The surface this binder covers is a patch of loops and adjoining helices on an acyl carrier protein from Hymenobacter, where acidic side chains mix with small polar and hydrophobic ones. The binder is a 68-residue helical minibinder.

Target sequence: METAQAVLAFIQEATGTQDLPLTPATSFEEDLGVTGDDAVRLLQDLAARYHVDLAHLRWDKYFHPEPSLGVRYRAVAPFTVGDILRAVEHGGFGPAHS

Starting binder: SEAEEAAMVEAFRAEMEEVMETVPDPERVIVLIKHGRAELGKRLKSSEMKKRLRAVAKELMAEVRARQ

Folding the sequences together gives this model.
């Protein structure tokens, strides 16, 4: 409970969404607009703070790179607040995220 | 002011609607909407305008996907 509340506050502060109630279904890309280098920075900071192993996270599955001319993008899978909360609870990401 | 921020949100909507009409790759349009929302959101101070911006971006992305 206390750790989960701290993680939610961390996300809200990092994304400027203190006015948005976060739920496990809240999407980083869709709802919070976190993608590209912003997503990498946020998750690295969170992982350092809450001891999350990022080794199994497939970044390209969930996050587009920064906008660039001439690049064709593909659809990404949703990455949610629920995914982060589970990762903090378990200390890392499992095969479902690879 | 809040009125100035409302104008910024409406300018964002207009700009993204133009992107939707001129950029052929729908996933690139989605990326541009998400990036633009993130950048404008950093400049807004009004919580109501931040909420409106999120709603606008969500509407536009849903429309992009519905066209597929």
């Amino acid at each position: 409970m206390e750790t989960a509340q701290a993680v939610l506050a961390f996300i809200q502060e990092a994304t400027g969404t203190q006015d948005l109630p976060l739920t496990p279904a809240t999407s980083f890309e869709e709802d919070l607009g976190v993608t590209g280098d912003d997503a990498v920075r946020l998750l690295q900071d969170l992982a350092a703070r809450y001891h999350v192993d990022l080794a199994h996270l497939r970044w390209d599955k969930y996050f587009h790179p920064e906008p660039s001319l001439g690049v064709r993008y593909r659809a990404v899978a949703p990455f949610t607040v629920g995914d982060i909360l589970r990762a903090v609870e378990h200390g890392g990401f499992g095969p479902a995220h690879s | 002011s809040e009125a100035e921020e409302a104008a910024m949100v409406e300018a964002f909507r207009a700009e993204m609607e133009e992107v939707m009409e001129t950029v052929p790759d729908p996933e690139r349009v989605i990326v541009l909407i998400k990036h633009g929302r993130a950048e404008l959101g950093k400049r807004l101070k009004s919580s109501e305008m931040k909420k409106r911006l999120r709603a606008v971006a969500k509407e536009l992305m849903a429309e992009v996907r519905a066209r597929q």

All structures and outcomes here are a model's predictions, plausible but untested. The starting binder cannot be placed on the target with confidence. Each candidate is compared with the parent sequence, meaning the best design so far.

Arg54Gln, in the binder's third helix, leaves the predicted hold on the target looser. It removes a positive charge, which could matter against an acidic protein, but neither version docks reliably, so there are no contacts to explain the result. Arg54 stays.

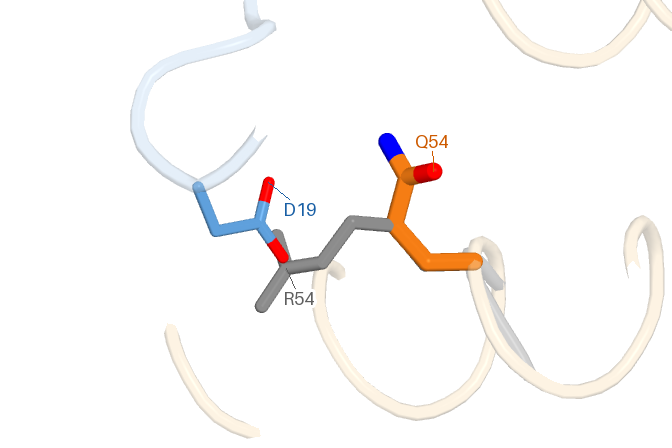
Arg54Gln near target Asp19, with the old binder laid onto the new pose, the old side chain gray, the new one orange and target residues blue. In every panel, a dashed line is a polar contact in that particular model; the text follows the consensus of the predictions, so the two can differ.

For Arg28Ala/His35Lys, both in the second helix, the predicted call is enhanced binding. A defined pose now appears. Ala28 rests against target Tyr73, while Lys35 lies along target Thr35 and Pro67 and forms salt bridges with target Asp38 and Glu66. A long, positive side chain suits that acidic pair, though this candidate cannot divide the credit between its mutations. Both go into the parent sequence.

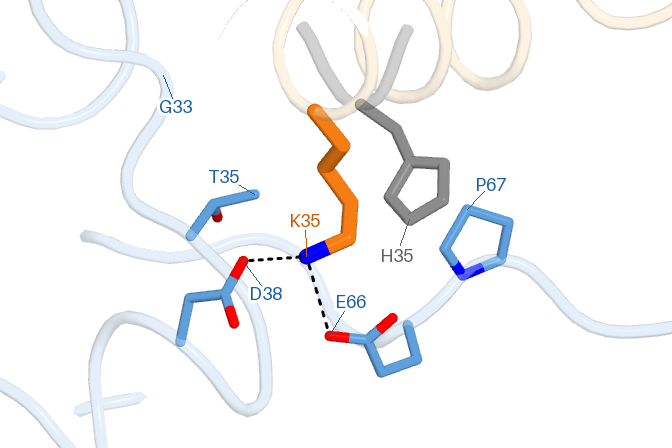
His35Lys with target Gly33, Thr35, Asp38, Glu66 and Pro67.

Carrying Lys35Tyr, the binder forms a modelled interaction that roughly matches the parent's. Tyrosine gives up the salt bridges but lies against more of the target and hydrogen bonds to the backbone of its Gly36, His64 and Glu66. Binder Lys42 takes over the pairing with target Asp38, while some packing elsewhere is lost. The exchanges apparently cancel, and Lys35 is kept.

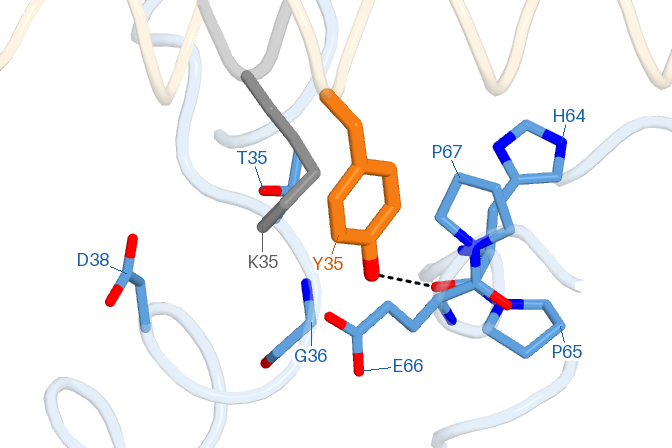
Lys35Tyr with target Thr35, Gly36, Asp38 and His64 through Pro67.

In the model, Lys50Phe seems to hurt. Lys50, in the third helix, hydrogen bonds to the backbone of target Gly16 and leans on target Asp19. A phenyl ring cannot donate that bond, and the pose becomes uncertain. The mutation is dropped.

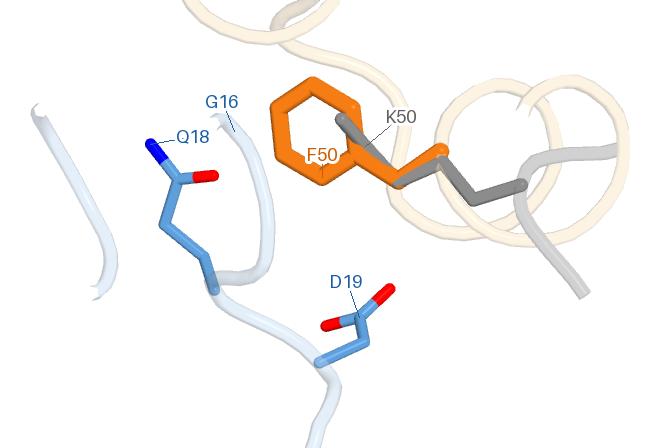
Lys50Phe with target Gly16, Gln18 and Asp19.

The predicted outcome of Lys50Arg is a loss of binding. The pose is again unreliable even though the charge is preserved, so the target's Gly16 loop probably suits lysine's particular reach and compact tip. Lys50 remains.

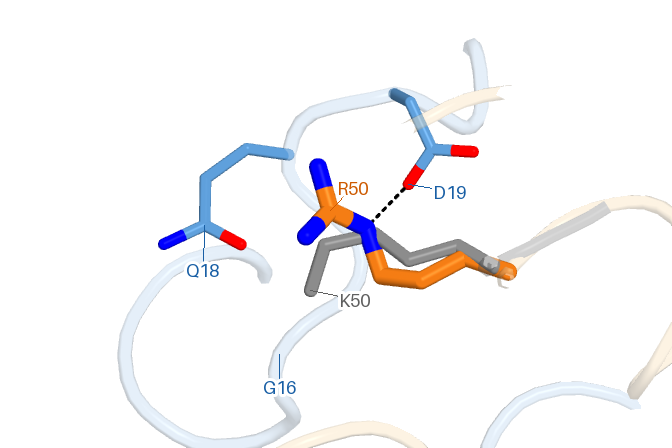
Lys50Arg with target Gly16, Gln18 and Asp19.

Val31Leu, in the second helix, tightens the computed hold. Both residues touch target His64, Pro67 and Tyr73, but the longer leucine may fill the space among these rings better. Binder Lys35 also gains a hydrogen bond to the backbone of target Thr35, although binder Glu27 and Arg37 give up contacts. Leu31 is carried forward.

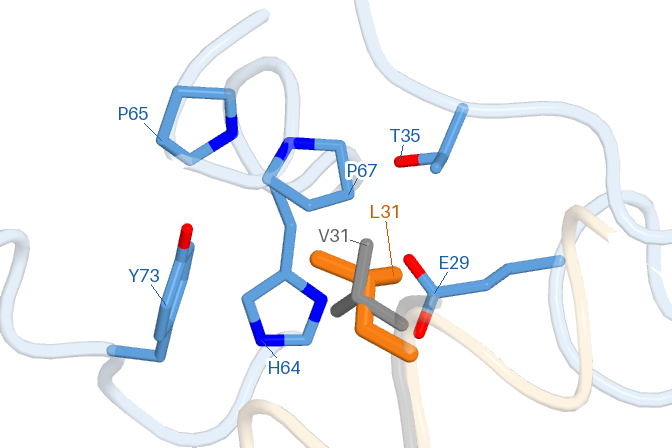
Val31Leu with nearby target residues including His64, Pro67 and Tyr73.

With Arg37Met, further along that helix, the prediction is greatly enhanced binding. Arginine hydrogen bonds to the backbone of target Glu30, whereas methionine settles against target Leu32. A flexible, oily side chain is a natural partner for leucine, and likely costs less to bury than a charge. Met37 joins the parent sequence.

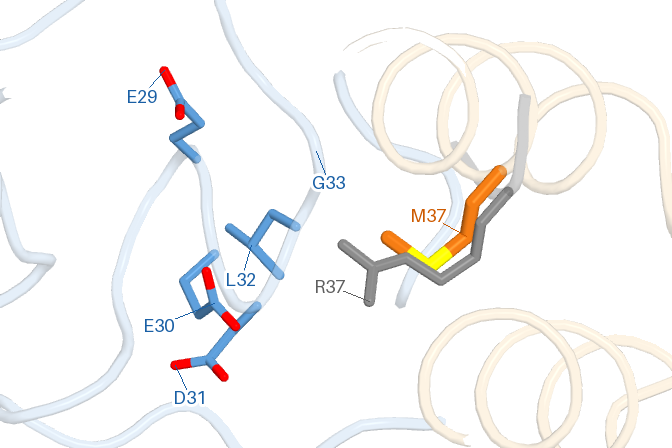
Arg37Met with target Glu29 through Gly33.

With Leu31Phe, the modelled interaction is weaker than the parent's. The ring keeps target His64 and Tyr73 and also reaches target Thr35, Glu66 and Pro67. However, binder Ala28 leaves target Tyr73, binder Leu32 leaves target Pro67, and Lys35 loses its backbone hydrogen bond. The extra bulk appears to unsettle its neighbours in this sequence, so Leu31 is retained.

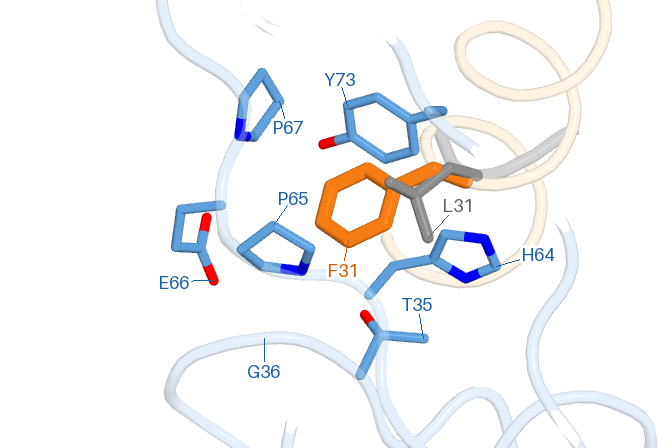
Leu31Phe with target residues including Thr35, His64, Glu66, Pro67 and Tyr73.

Ala38Ser, in the second helix, seems to do nothing to predicted binding. Either small side chain sits against target Gly33, and the added hydroxyl picks up no hydrogen bond. The parent keeps Ala38.

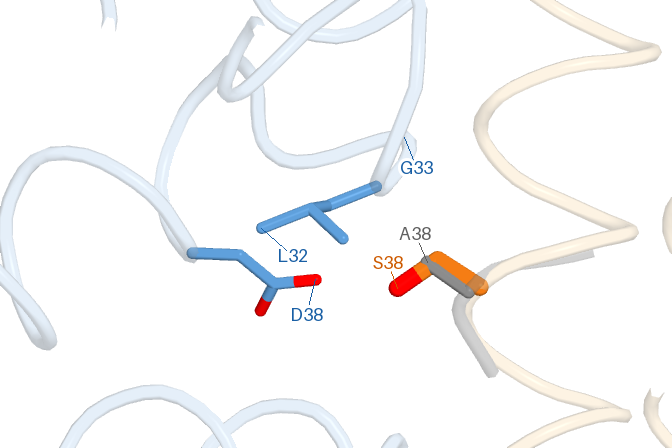
Ala38Ser with target Leu32, Gly33 and Asp38.

The computed outcome of Met37Asp is a large loss of binding. Where methionine had a contact with target Leu32, aspartate leaves no dependable pose at all. It offers little hydrophobic surface and is probably repelled by the acidic target residues nearby. Met37 stays.

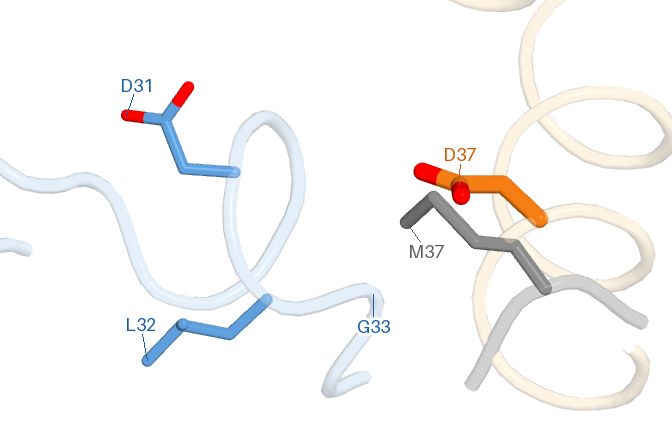
Met37Asp with target Asp31, Leu32 and Gly33.

Lys35His, which restores the starting residue, leaves the predicted hold much looser. Lysine's salt bridges to target Asp38 and Glu66 and its hydrogen bond to target Thr35 disappear, and histidine only grazes the area. Since uncharged tyrosine was tolerated, the likely problem is that histidine is too short to make either set of polar contacts. This suggests Lys35 contributed to the earlier double mutation's gain, and it is kept.

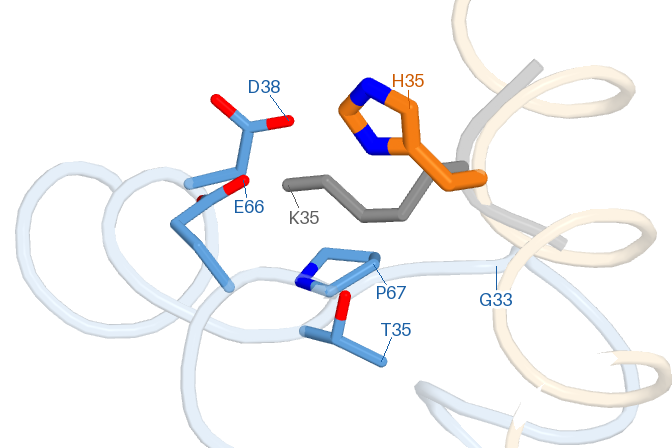
Lys35His with target Gly33, Thr35, Asp38, Glu66 and Pro67.

For Ala28Tyr, the model calls for enhanced binding. Alanine touches only target Tyr73, while tyrosine also spreads over target Pro67, Ser68 and Leu69. An aromatic ring plausibly covers loop surface that a methyl group leaves exposed. Tyr28 enters the parent sequence.

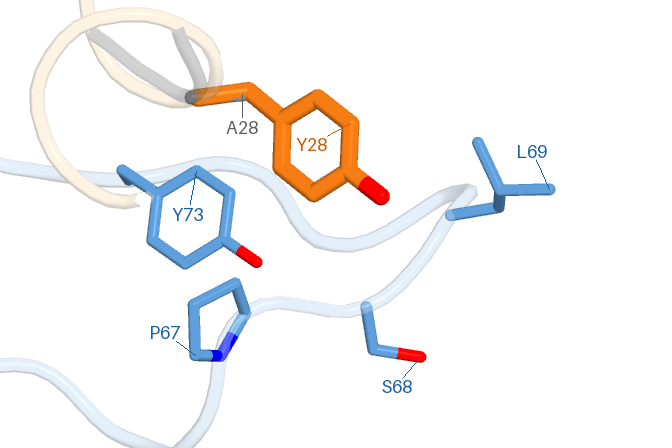
Ala28Tyr with target Pro67, Ser68, Leu69 and Tyr73.

Carrying Leu31Phe on this parent, the binder forms a stronger predicted interaction. Phenylalanine keeps leucine's contacts with target His64, Pro67 and Tyr73 and adds target Thr35. Binder Glu27 gains packing against target His64, Arg74 and Ala75, while Tyr28 lets go of target Ser68 and Leu69, and binder Leu32 of target Pro67. Only Tyr28 distinguishes this from the earlier Leu31Phe candidate. Perhaps tyrosine can stay on target Tyr73 as the interface shifts, where alanine could not. Phe31 is adopted.

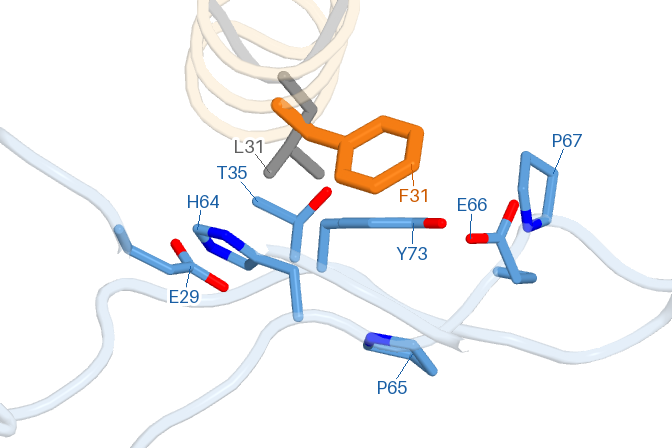
Leu31Phe with target residues including Thr35, His64, Pro67 and Tyr73.

Lys42Arg, in the second helix, seems to leave modelled binding unchanged. Both long, positive side chains lie against target Thr15, and arginine's broader tip adds no new contact. Lys42 remains.

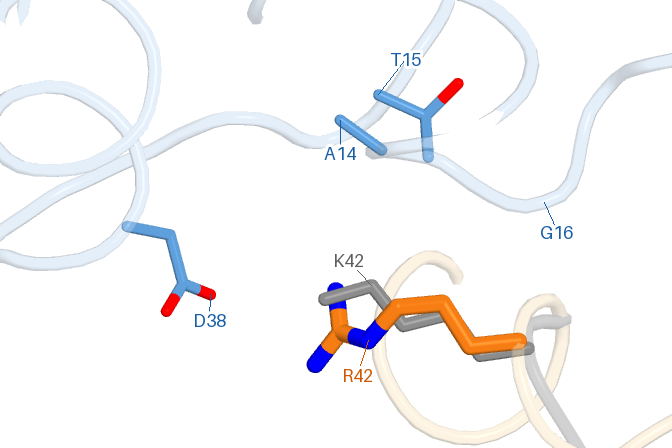
Lys42Arg with target Ala14, Thr15, Gly16 and Asp38.

The expected outcome of Lys34Arg, mid-way along the same helix, is a large loss of binding. Arginine preserves the salt bridges with target Glu29 and Glu30 but loses lysine's packing on target Thr35. Binder Lys35 also loses its hydrogen bond to that threonine, and binder Glu27 its packing on target His64. The bulkier tip may push the helix out of its fit. Lys34 is retained.

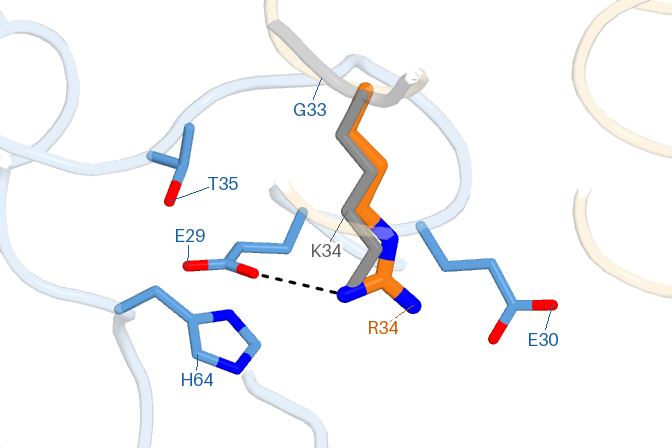
Lys34Arg with target Glu29, Glu30, Gly33, Thr35 and His64.

Asp25Ile, in the loop before the second helix, makes the computed hold far looser. Aspartate only brushes target Tyr73 and isoleucine has no lasting contact, so the effect is probably indirect. Binder Glu27 loses its hydrogen bond to target His64 and its packing on His64 and Arg74, though Phe31 gains target Gly36. Aspartate often caps the start of a helix, a job isoleucine cannot do. Asp25 stays.

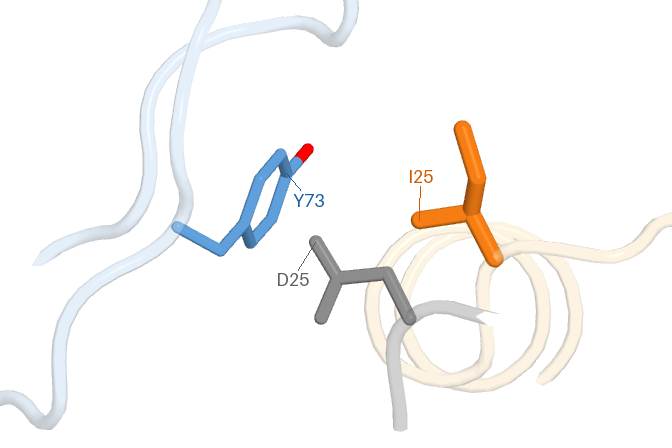
Asp25Ile with target Tyr73.

The best design overall carries Arg28Tyr/Val31Phe/His35Lys/Arg37Met. It has a confidently modelled interface and is predicted to bind far better than the start.

Final binder: SEAEEAAMVEAFRAEMEEVMETVPDPEYVIFLIKKGMAELGKRLKSSEMKKRLRAVAKELMAEVRARQ

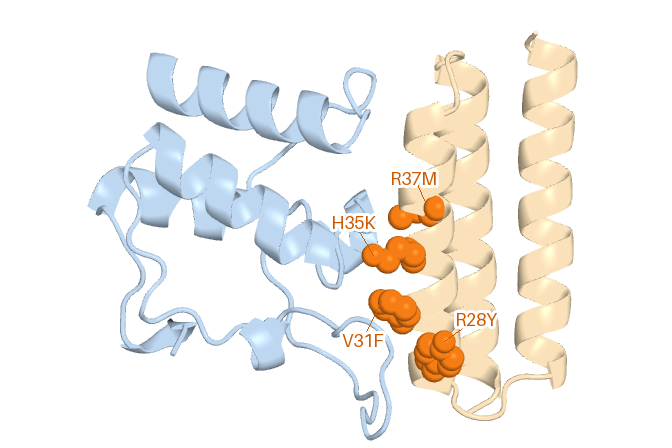
The whole final complex, with the target pale blue, the binder pale orange and side chains that differ from the start as orange spheres.

Against this target, the predictions favor a second helix that combines hydrophobic packing with well-placed lysines. Binder Tyr28 and Phe31 work as an aromatic pair on target Pro67 and Tyr73, with Glu27 hydrogen bonding to target His64 beside them. Position 37 prefers hydrophobic methionine against target Leu32. Binder Lys34 pairs with target Glu29 and Glu30, and Lys35 with target Asp38 and Glu66, although tyrosine serves about as well at 35. Binder position 38 accepts alanine or serine, and 42 lysine or arginine.

From the third helix, Lys50 holds the backbone of target Gly16, Arg54 pairs with target Asp19 and rests on Leu20, and Arg65 pairs with target Glu30, though Arg65 was never varied.

The model disfavors arginine or aspartate at binder position 37, histidine at 35, isoleucine at 25, glutamine at 54, phenylalanine at 50, and phenylalanine at 31 while 28 is alanine. It also disfavors arginine at 34 and 50, where positive charge alone does not substitute for lysine.